The target is ribosome-binding factor A from an unclassified Ignavibacteriota bacterium.

Target sequence: MSLRTEKVGSLIKEIIAKPISDLAIQAKAGMATVTSVVIAPDLQLAKVNVSCFAGRTKPEDFIKFLDSNKFIIKDVIAKEARLRFIPEIKFYLDDTLDQMDKIQDILDKNKSK

Starting nanobody, numbered sequentially along its chain: QVQLQESGGGLVQAGDSLRLSCTTSGSPFSYFTMGWFRQAPGEEREFGASITTIGTTNYADSVKGRFTISRDNAKNTVYLQMNSLKAEDTAVYYCAATISPLDTRVSKYLYWGQGTQVTVSS

Modelled complex:
């Protein structure tokens, strides 16, 4: 990953953090965090990883909501960033915390037995 | 992608009332805090009123008590009821949309209508 893609990724992450948190609240998806933004080497695609928890909306459904409405996030980036071209955006679920909790639950149940 | 269309502007006398409407298209209206801004000749665009997705309202001090913002999510429409109009209310009124419900700054509103003229004569 080049220095330029790292700078663009960090900029996008900073800009979209609050907008995505605001959309999560409105979509009843609880607390959402942008965990990483990875820019493709040709600067045409941004992979945005999002975690969320404590909402009534399933995290997977919130990701579908973001993908269906990604033009809103692109418009925020365009307004706040000084980029000549805004990369295409794809959202992915980061469920690392949920997987760690699930493993701990299995371990706790096995320990009780 | 999101389009806003204002209507209801015109010429009225001081003390009169006027209702502005703004219809949205191109994305679910329910995602946006809606706002009304205004711009008098030679002035910068200023915040007037906003209404969140759940109906919480906010008003600039200059219009509080005289203006009422409301929304009808089924019709994708936001309204501004303007009562007790004064000459200083003369301006172009703009409908705008944002996802940042507490922010009143012009720079945080993503989508804008073309504006409707309101003129209040003495």
């Amino acid at each position: 990953m080049s220095l330029r893609t790292e700078k663009v990724g960090s900029l996008i992450k900073e800009i979209i953090a609050k907008p995505i948190s605001d959309l999560a609240i409105q979509a009843k998806a609880g607390m959402a965090t942008v965990t990483s933004v990875v820019i493709a080497p040709d600067l045409q695609l941004a992979k945005v990883n999002v975690s969320c928890f404590a909402g009534r909306t399933k995290p997977e459904d919130f990701i579908k909501f973001l993908d269906s409405n990604k033009f809103i996030i692109k418009d925020v980036i365009a307004k706040e960033a000084r980029l000549r071209f805004i990369p295409e955006i794809k959202f992915y679920l980061d469920d690392t915390l949920d997987q760690m909790d699930k493993i701990q639950d299995i371990l706790d149940k096995n320990k009780s037995k | 992608q999101v389009q806003l269309q204002e209507s209801g502007g015109g010429l009225v006398q001081a003390g009169d009332s006027l209702r502005l409407s703004c219809t949205t298209s191109g994305s679910p209206f329910s995602y946006f805090t809606m706002g009304w801004f205004r711009q008098a000749p030679g002035e910068e665009r200023e915040f007037g009123a906003s209404i969140t997705t759940i109906g919480t309202t906010n008003y600039a001090d200059s219009v509080k008590g005289r203006f009422t913002i409301s929304r009808d999510n089924a019709k994708n429409t936001v309204y501004l009821q303007m009562n007790s109009l004064k000459a200083e209310d003369t301006a172009v009124y703009y409908c705008a949309a944002t996802i940042s419900p507490l922010d009143t700054r012009v720079s945080k509103y993503l989508y804008w209508g073309q504006g409707t003229q309101v003129t209040v004569s003495s």

All structures and binding effects described here are predicted by computation, and none has been measured.

## Variant 1: positions 99 and 100

The binder's CDR3 takes valine in place of Ile99 and leucine in place of Ser100. Ile99 packs against target Pro19, Leu23 and Ile72, and its backbone hydrogen-bonds to Gln26; Ser100 only grazes target Asp22. The pair is computed to be unfavorable. No reliable pose emerges, so neither mutation can be singled out, and the starting design remains the template.

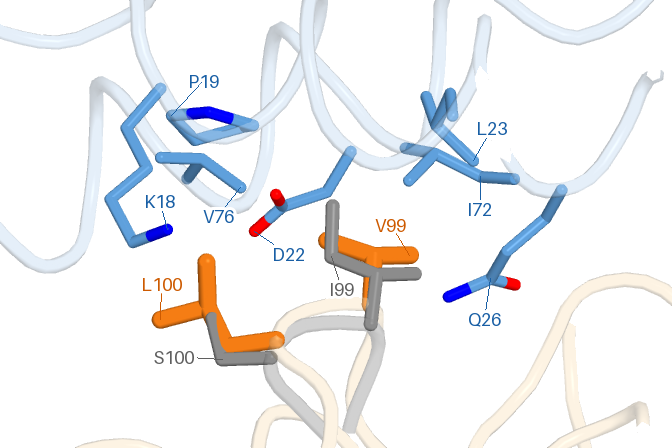
Valine at 99 and leucine at 100 near target Pro19, Asp22, Leu23 and Ile72, with old side chains gray, new ones orange and target residues blue. Dashes in these pictures mark polar contacts in a single prediction; the text follows the consensus of the predictions, so the two can differ.

## Variant 2: position 100

Leucine in place of Ser100, beside target Asp22, now appears alone. It too comes out behind in the prediction. The binding mode is again uncertain, but this mutation suffices for a loss, perhaps because a bulky hydrophobic group fits poorly beside a carboxylate.

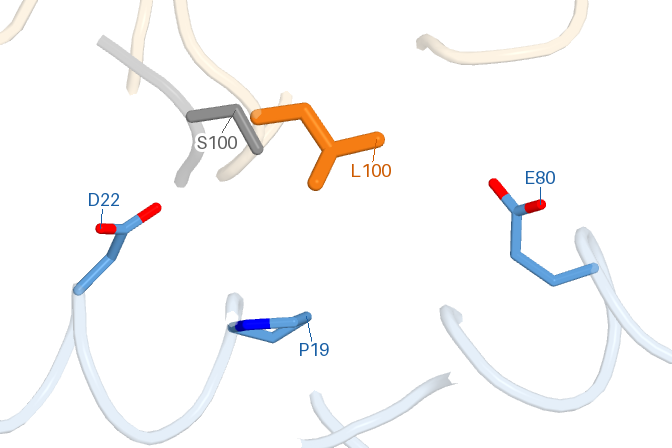
Leucine at 100 with target Pro19, Asp22 and Glu80.

## Variant 3: position 27

CDR1 receives leucine in place of Ser27, which brushes target Asn69, Phe71 and Ile72. The mutation is expected to enhance affinity greatly, and the variant becomes the template. Leu27 itself only skims target Phe71, but the neighboring binder residue Pro28 now packs against target Ile72. The benefit may therefore be indirect, through better seating of the loop on this hydrophobic patch.

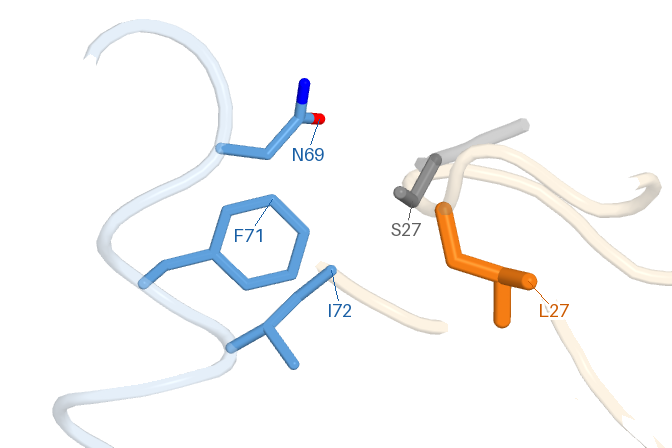
Leucine at 27 with target Asn69, Phe71 and Ile72.

## Variant 4: positions 31 and 101

This variant has valine in place of Tyr31 and isoleucine in place of Pro101. Tyr31 rests on target Gln26, Ala27 and Phe65, while Pro101 lightly touches target Asp22 and Gln26. The result is a predicted gain, and both mutations enter the template.

Val31 keeps the tyrosine's partners, adds target Leu23 and forms a backbone hydrogen bond to Gln26. Ile101 packs against target Ile25 and Gln26. The compact valine may let CDR1 settle closer while isoleucine buries more nonpolar surface, but their contributions cannot be separated.

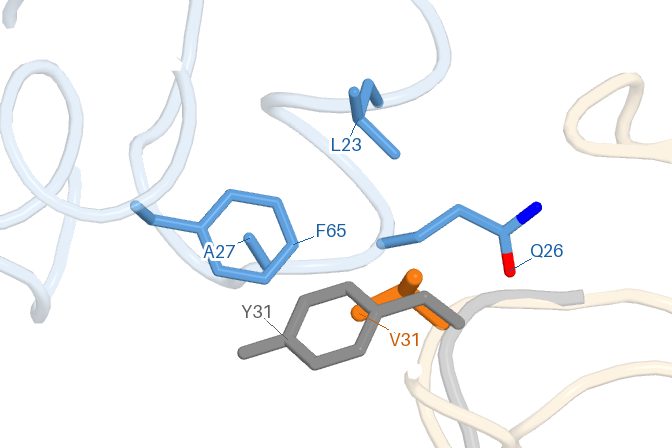
Valine at 31 with target Leu23, Gln26, Ala27 and Phe65.

## Variant 5: positions 27 and 107

Next come methionine in place of Leu27, at the edge of target Phe71, and aspartate in place of Ser107, which grazes target Lys79. Predicted binding is essentially unchanged, so the template stays. Both contacts remain glancing. Methionine preserves the hydrophobic character of leucine, and the aspartate forms no salt bridge despite the nearby positive charge.

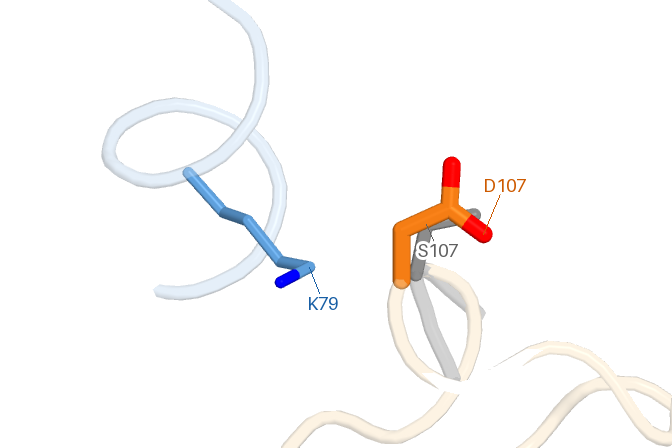
Aspartate at 107 with target Lys79.

## Variant 6: positions 31 and 111

The mutations are asparagine in place of Val31 and histidine in place of Tyr111. Val31 contacts target Leu23, Gln26, Ala27 and Phe65; Tyr111 both packs against and hydrogen-bonds to target Asp75. Together they are predicted to destabilize the complex severely. Without a dependable pose, the reasons are conjecture: a polar amide may suit the largely nonpolar patch poorly, and histidine may fall short of where the tyrosine hydroxyl reaches.

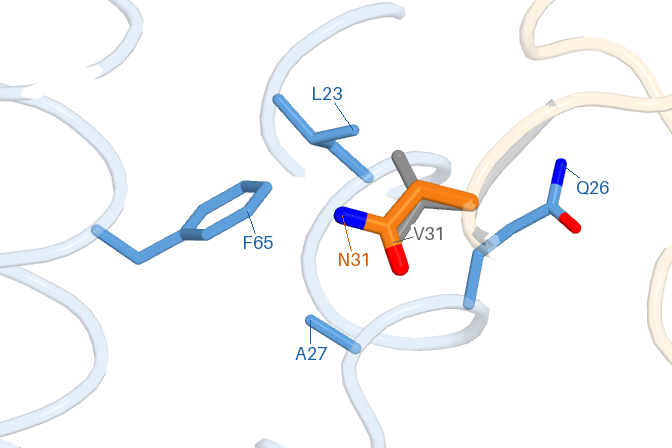
Asparagine at 31, overlaid on the template's pose, with target Leu23, Gln26, Ala27 and Phe65.

## Variant 7: positions 98 and 99

Here the binder carries valine in place of Thr98, which has no consistent target contact, and tyrosine in place of Ile99, which sits on target Pro19, Leu23 and Ile72. This is a predicted loss. Val98 also stays clear of the target. Tyr99 reaches target Asp22 and Val76 but gives up Ile72, and binder Val31 loses target Leu23. The larger ring may disturb the fit where the two loops meet.

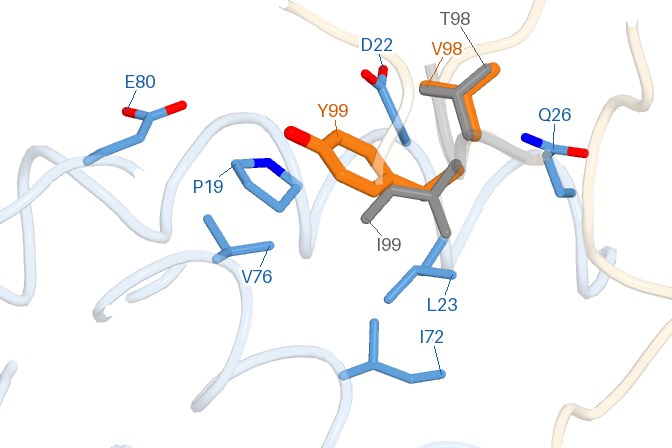
Tyrosine at 99 and valine at 98 with target Pro19, Asp22, Leu23, Ile72 and Val76.

## Variant 8: positions 31 and 101

Phenylalanine goes in place of Val31, which touches target Leu23, Gln26, Ala27 and Phe65, and serine in place of Ile101, which lies against target Ile25 and Gln26. The combination is expected to reduce affinity. Phe31 lacks the Leu23 contact and the backbone hydrogen bond to Gln26, Ser101 has no steady partner, and binder Pro28 leaves target Phe65 and Asn69. Either a ring holding CDR1 away or the missing isoleucine packing could be responsible.

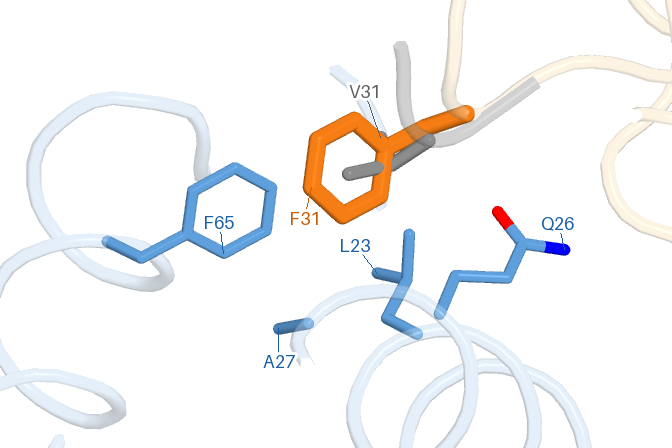
Phenylalanine at 31 with target Leu23, Gln26, Ala27 and Phe65.

## Variant 9: positions 54 and 107

This variant puts serine in place of Ile54, a CDR2 residue without regular target contact, and proline in place of Ser107, close to target Lys79. It comes out far behind in the prediction. Neither new residue engages the target, and the pose shifts: binder Pro28 and Val31 both lose target Phe65, and Val31 also loses Ala27. Proline restricts the backbone, so a reshaped CDR3 is plausible, though the CDR2 mutation may also matter.

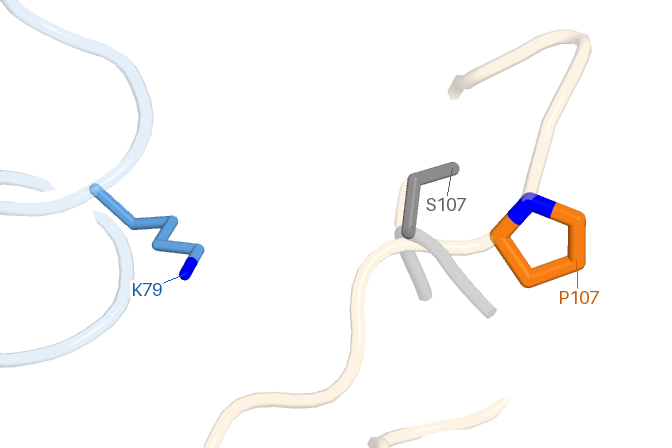
Proline at 107 with target Lys79.

## Variant 10: positions 26 and 109

The binder takes tyrosine in place of Gly26 and lysine in place of Tyr109. The old residues make only marginal contact, with target Phe71 and Lys79 respectively. The pair is computed to be strongly unfavorable. No trustworthy pose is obtained. CDR1 may need the backbone freedom of glycine, or the new lysine may be repelled by target Lys79.

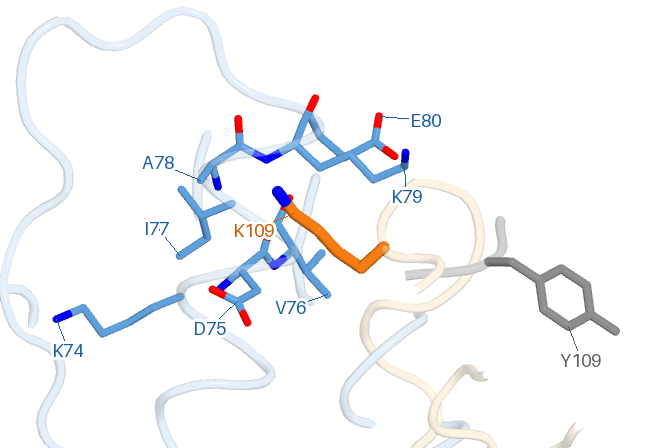
Lysine at 109, overlaid on the template's pose, with the target stretch from Lys74 to Glu80.

## Variant 11: position 107

The only mutation is glutamate in place of Ser107, at the fringe of target Lys79. The prediction is about level with the template, which is kept. Although longer than aspartate, glutamate still only brushes the lysine, and binder Val31 loses target Ala27. Charges this peripheral probably stay solvated and contribute little.

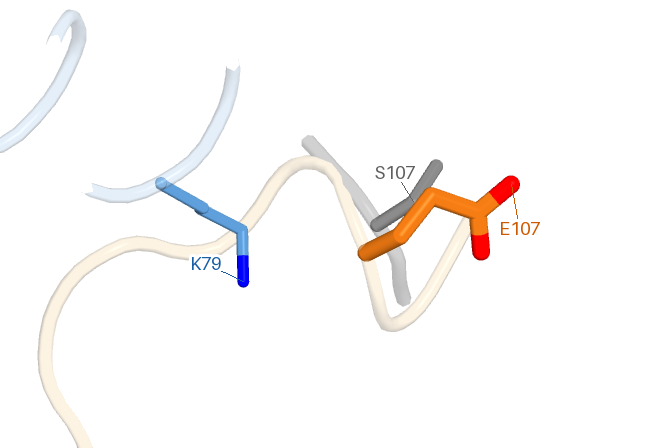
Glutamate at 107 with target Lys79.

## Variant 12: positions 102 and 107

Glutamate in place of Ser107, near target Lys79, is now paired with glycine in place of Leu102, which has no steady target contact. This variant is predicted to stabilize the complex and becomes the template.

Gly102 makes no lasting contact, Glu107 still grazes target Lys79, and binder Val31 again loses target Ala27, so the contacts do not explain the gain. Since glutamate alone is neutral, the glycine seems responsible, by itself or together with it. It may ease the conformation of CDR3.

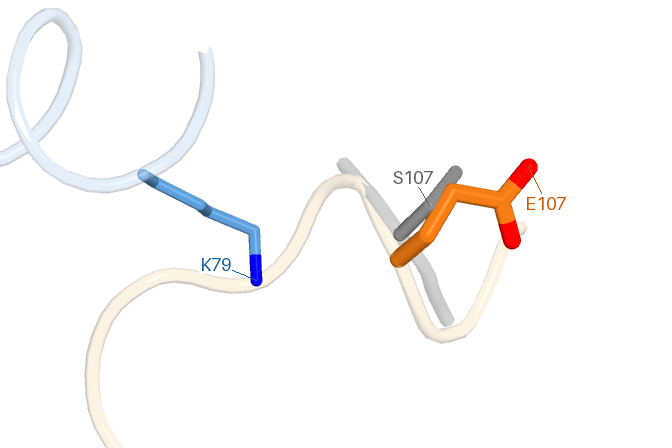
Glutamate at 107 beside target Lys79.

## Variant 13: position 28

CDR1 takes phenylalanine in place of Pro28, which nestles against target Phe65, Asn69 and Ile72. A large predicted loss follows. Phe28 retains only Phe65. Proline's compact ring probably both fits this surface and fixes the loop's shape, which a bigger hydrophobic group cannot reproduce.

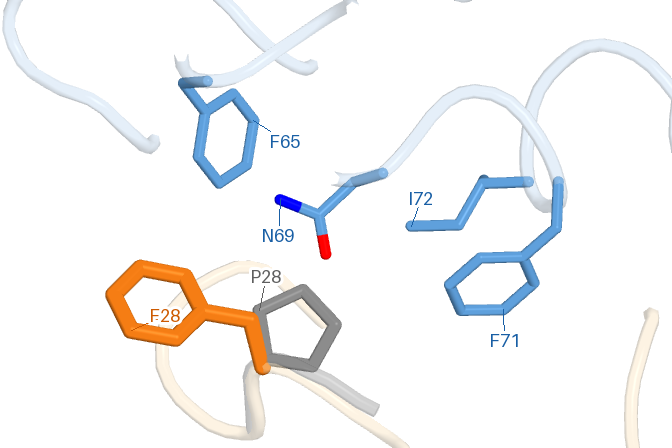
Phenylalanine at 28 with target Phe65, Asn69, Phe71 and Ile72.

## Variant 14: positions 100 and 111

This variant has glycine in place of both Ser100, which skims target Lys18 and Asp22, and Tyr111, the hydrogen-bonding partner of target Asp75. Affinity is expected to fall sharply. The pose is unresolved, but glycine cannot supply the tyrosine's ring or hydroxyl, and the added glycines may leave CDR3 too flexible.

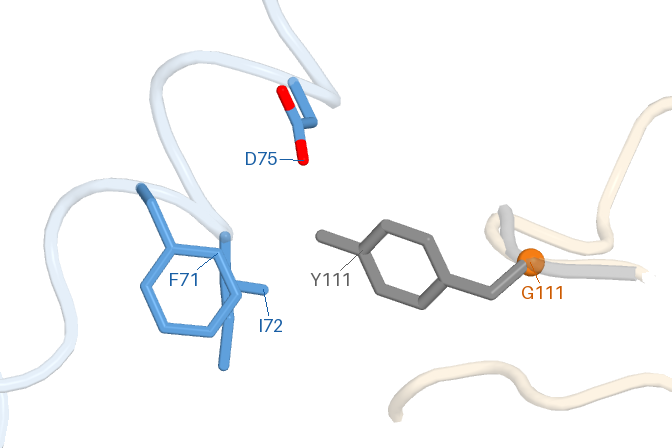
Glycine at 111, overlaid on the template's pose, with target Phe71, Ile72 and Asp75.

## Variant 15: position 28

The mutation is valine in place of Pro28, the residue lying on target Phe65, Asn69 and Ile72. It is computed to be unfavorable, though less so than phenylalanine. Val28 likewise keeps only Phe65, and a new backbone hydrogen bond from binder Ile101 to target Asp22 does not compensate. Since valine is close to proline in size, the ring's shape and backbone constraint appear to matter.

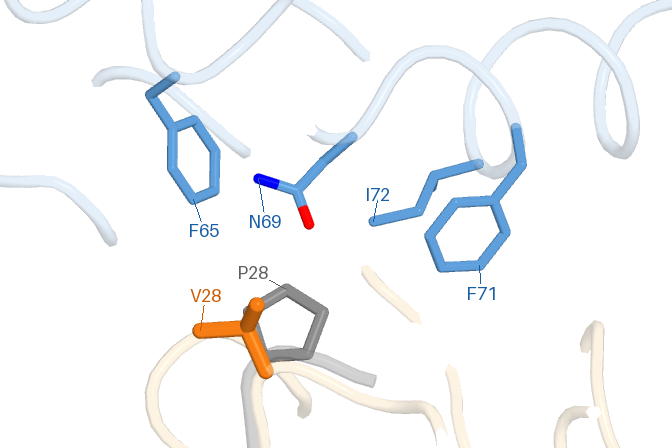
Valine at 28 with target Phe65, Asn69, Phe71 and Ile72.

## Variant 16: positions 109 and 111

CDR3 receives proline in place of Tyr109, which grazes target Lys79, and asparagine in place of Tyr111, which packs on and hydrogen-bonds to target Asp75. The pair is predicted to destabilize the complex greatly. No clear pose results. Every replacement of Tyr111 has now accompanied a large predicted loss, suggesting that it is an anchor, although each came with another mutation.

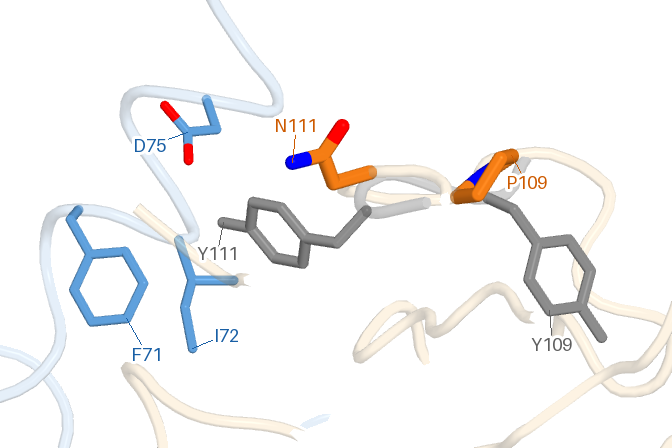
Asparagine at 111 and proline at 109, overlaid on the template's pose, with target Phe71, Ile72 and Asp75.

## Variant 17: positions 101 and 110

The mutations are histidine in place of Ile101, which covers target Asp22, Ile25 and Gln26, and isoleucine in place of Leu110, which rests on target Val76. In the prediction, the variant falls far behind. Ile110 keeps Val76, whereas His101 only brushes Asp22 and Gln26 and loses Ile25. Lost nonpolar packing at 101 is the likelier cause, though the altered branching at 110 could contribute.

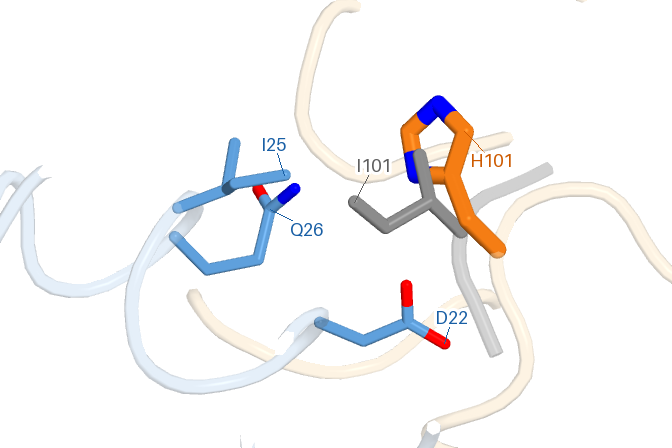
Histidine at 101 with target Asp22, Ile25 and Gln26.

## Variant 18: positions 31 and 99

The binder takes tyrosine in place of Val31, which contacts target Leu23, Gln26 and Phe65, and phenylalanine in place of Ile99, which contacts target Pro19, Leu23 and Ile72. The outcome is a predicted loss.

Phe99 adds target Asp22, Val76 and a backbone hydrogen bond to Gln26, while binder Tyr109 and Leu110 gain contacts with target Lys79 and Asp75 respectively. However, Tyr31 trades Leu23 for Ala27, binder Pro28 loses target Asn69, and binder Thr53 loses target Gln26. The rings may extend CDR3's contacts at the expense of the other loops.

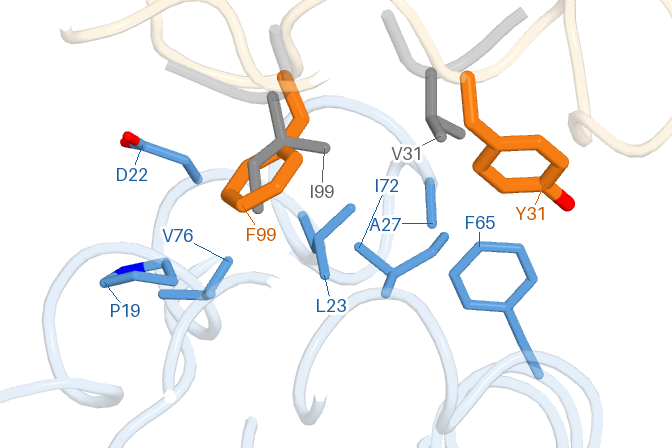
Phenylalanine at 99 and tyrosine at 31 with target Pro19, Leu23, Ala27, Phe65 and Ile72.

## The resulting design and the target's preferences

The best design is variant 12, which carries Leu27, Val31, Ile101, Gly102 and Glu107. It comes out far ahead of the start in the prediction, with a confidently modelled interface.

Final sequence: QVQLQESGGGLVQAGDSLRLSCTTSGLPFSVFTMGWFRQAPGEEREFGASITTIGTTNYADSVKGRFTISRDNAKNTVYLQMNSLKAEDTAVYYCAATISIGDTRVEKYLYWGQGTQVTVSS

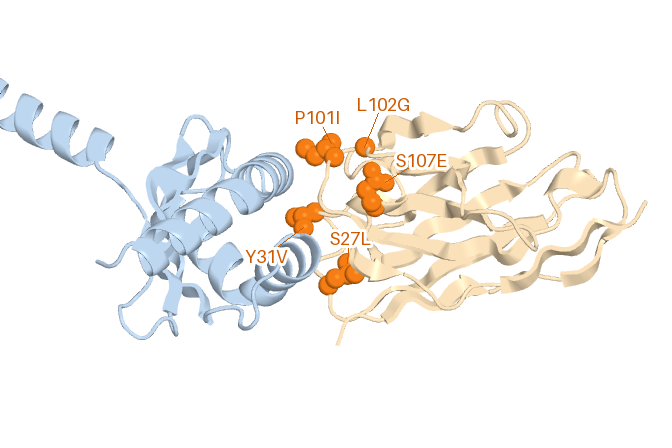
The whole final complex, with the target pale blue, the binder pale orange and side chains that differ from the start as orange spheres.

The predictions favor compact nonpolar side chains against this target's helices. In CDR1, that means proline at 28 against target Phe65, Asn69 and Ile72, and valine at 31 against target Leu23, Gln26 and Phe65, with leucine or methionine at 27. In CDR3, they favor isoleucine at 99 on target Pro19, Leu23 and Ile72, isoleucine at 101 on target Asp22, Ile25 and Gln26, leucine at 110 on target Val76, and tyrosine at 111 to hydrogen-bond with target Asp75. Binder Val2, Phe32 and Thr53, never varied, complete the interface on target Phe71, Ile72 and Gln26 respectively. Glycine is favored at 102 alongside Glu107, while an acid at 107 alone offers little.

The clearest things to avoid are replacing Pro28 and putting leucine at 100. On the weaker evidence of paired mutations, the predictions also disfavor aromatic rings at 31 and 99, polar residues at 31 and 101, proline at 107, and replacing Gly26, Tyr109 or Tyr111.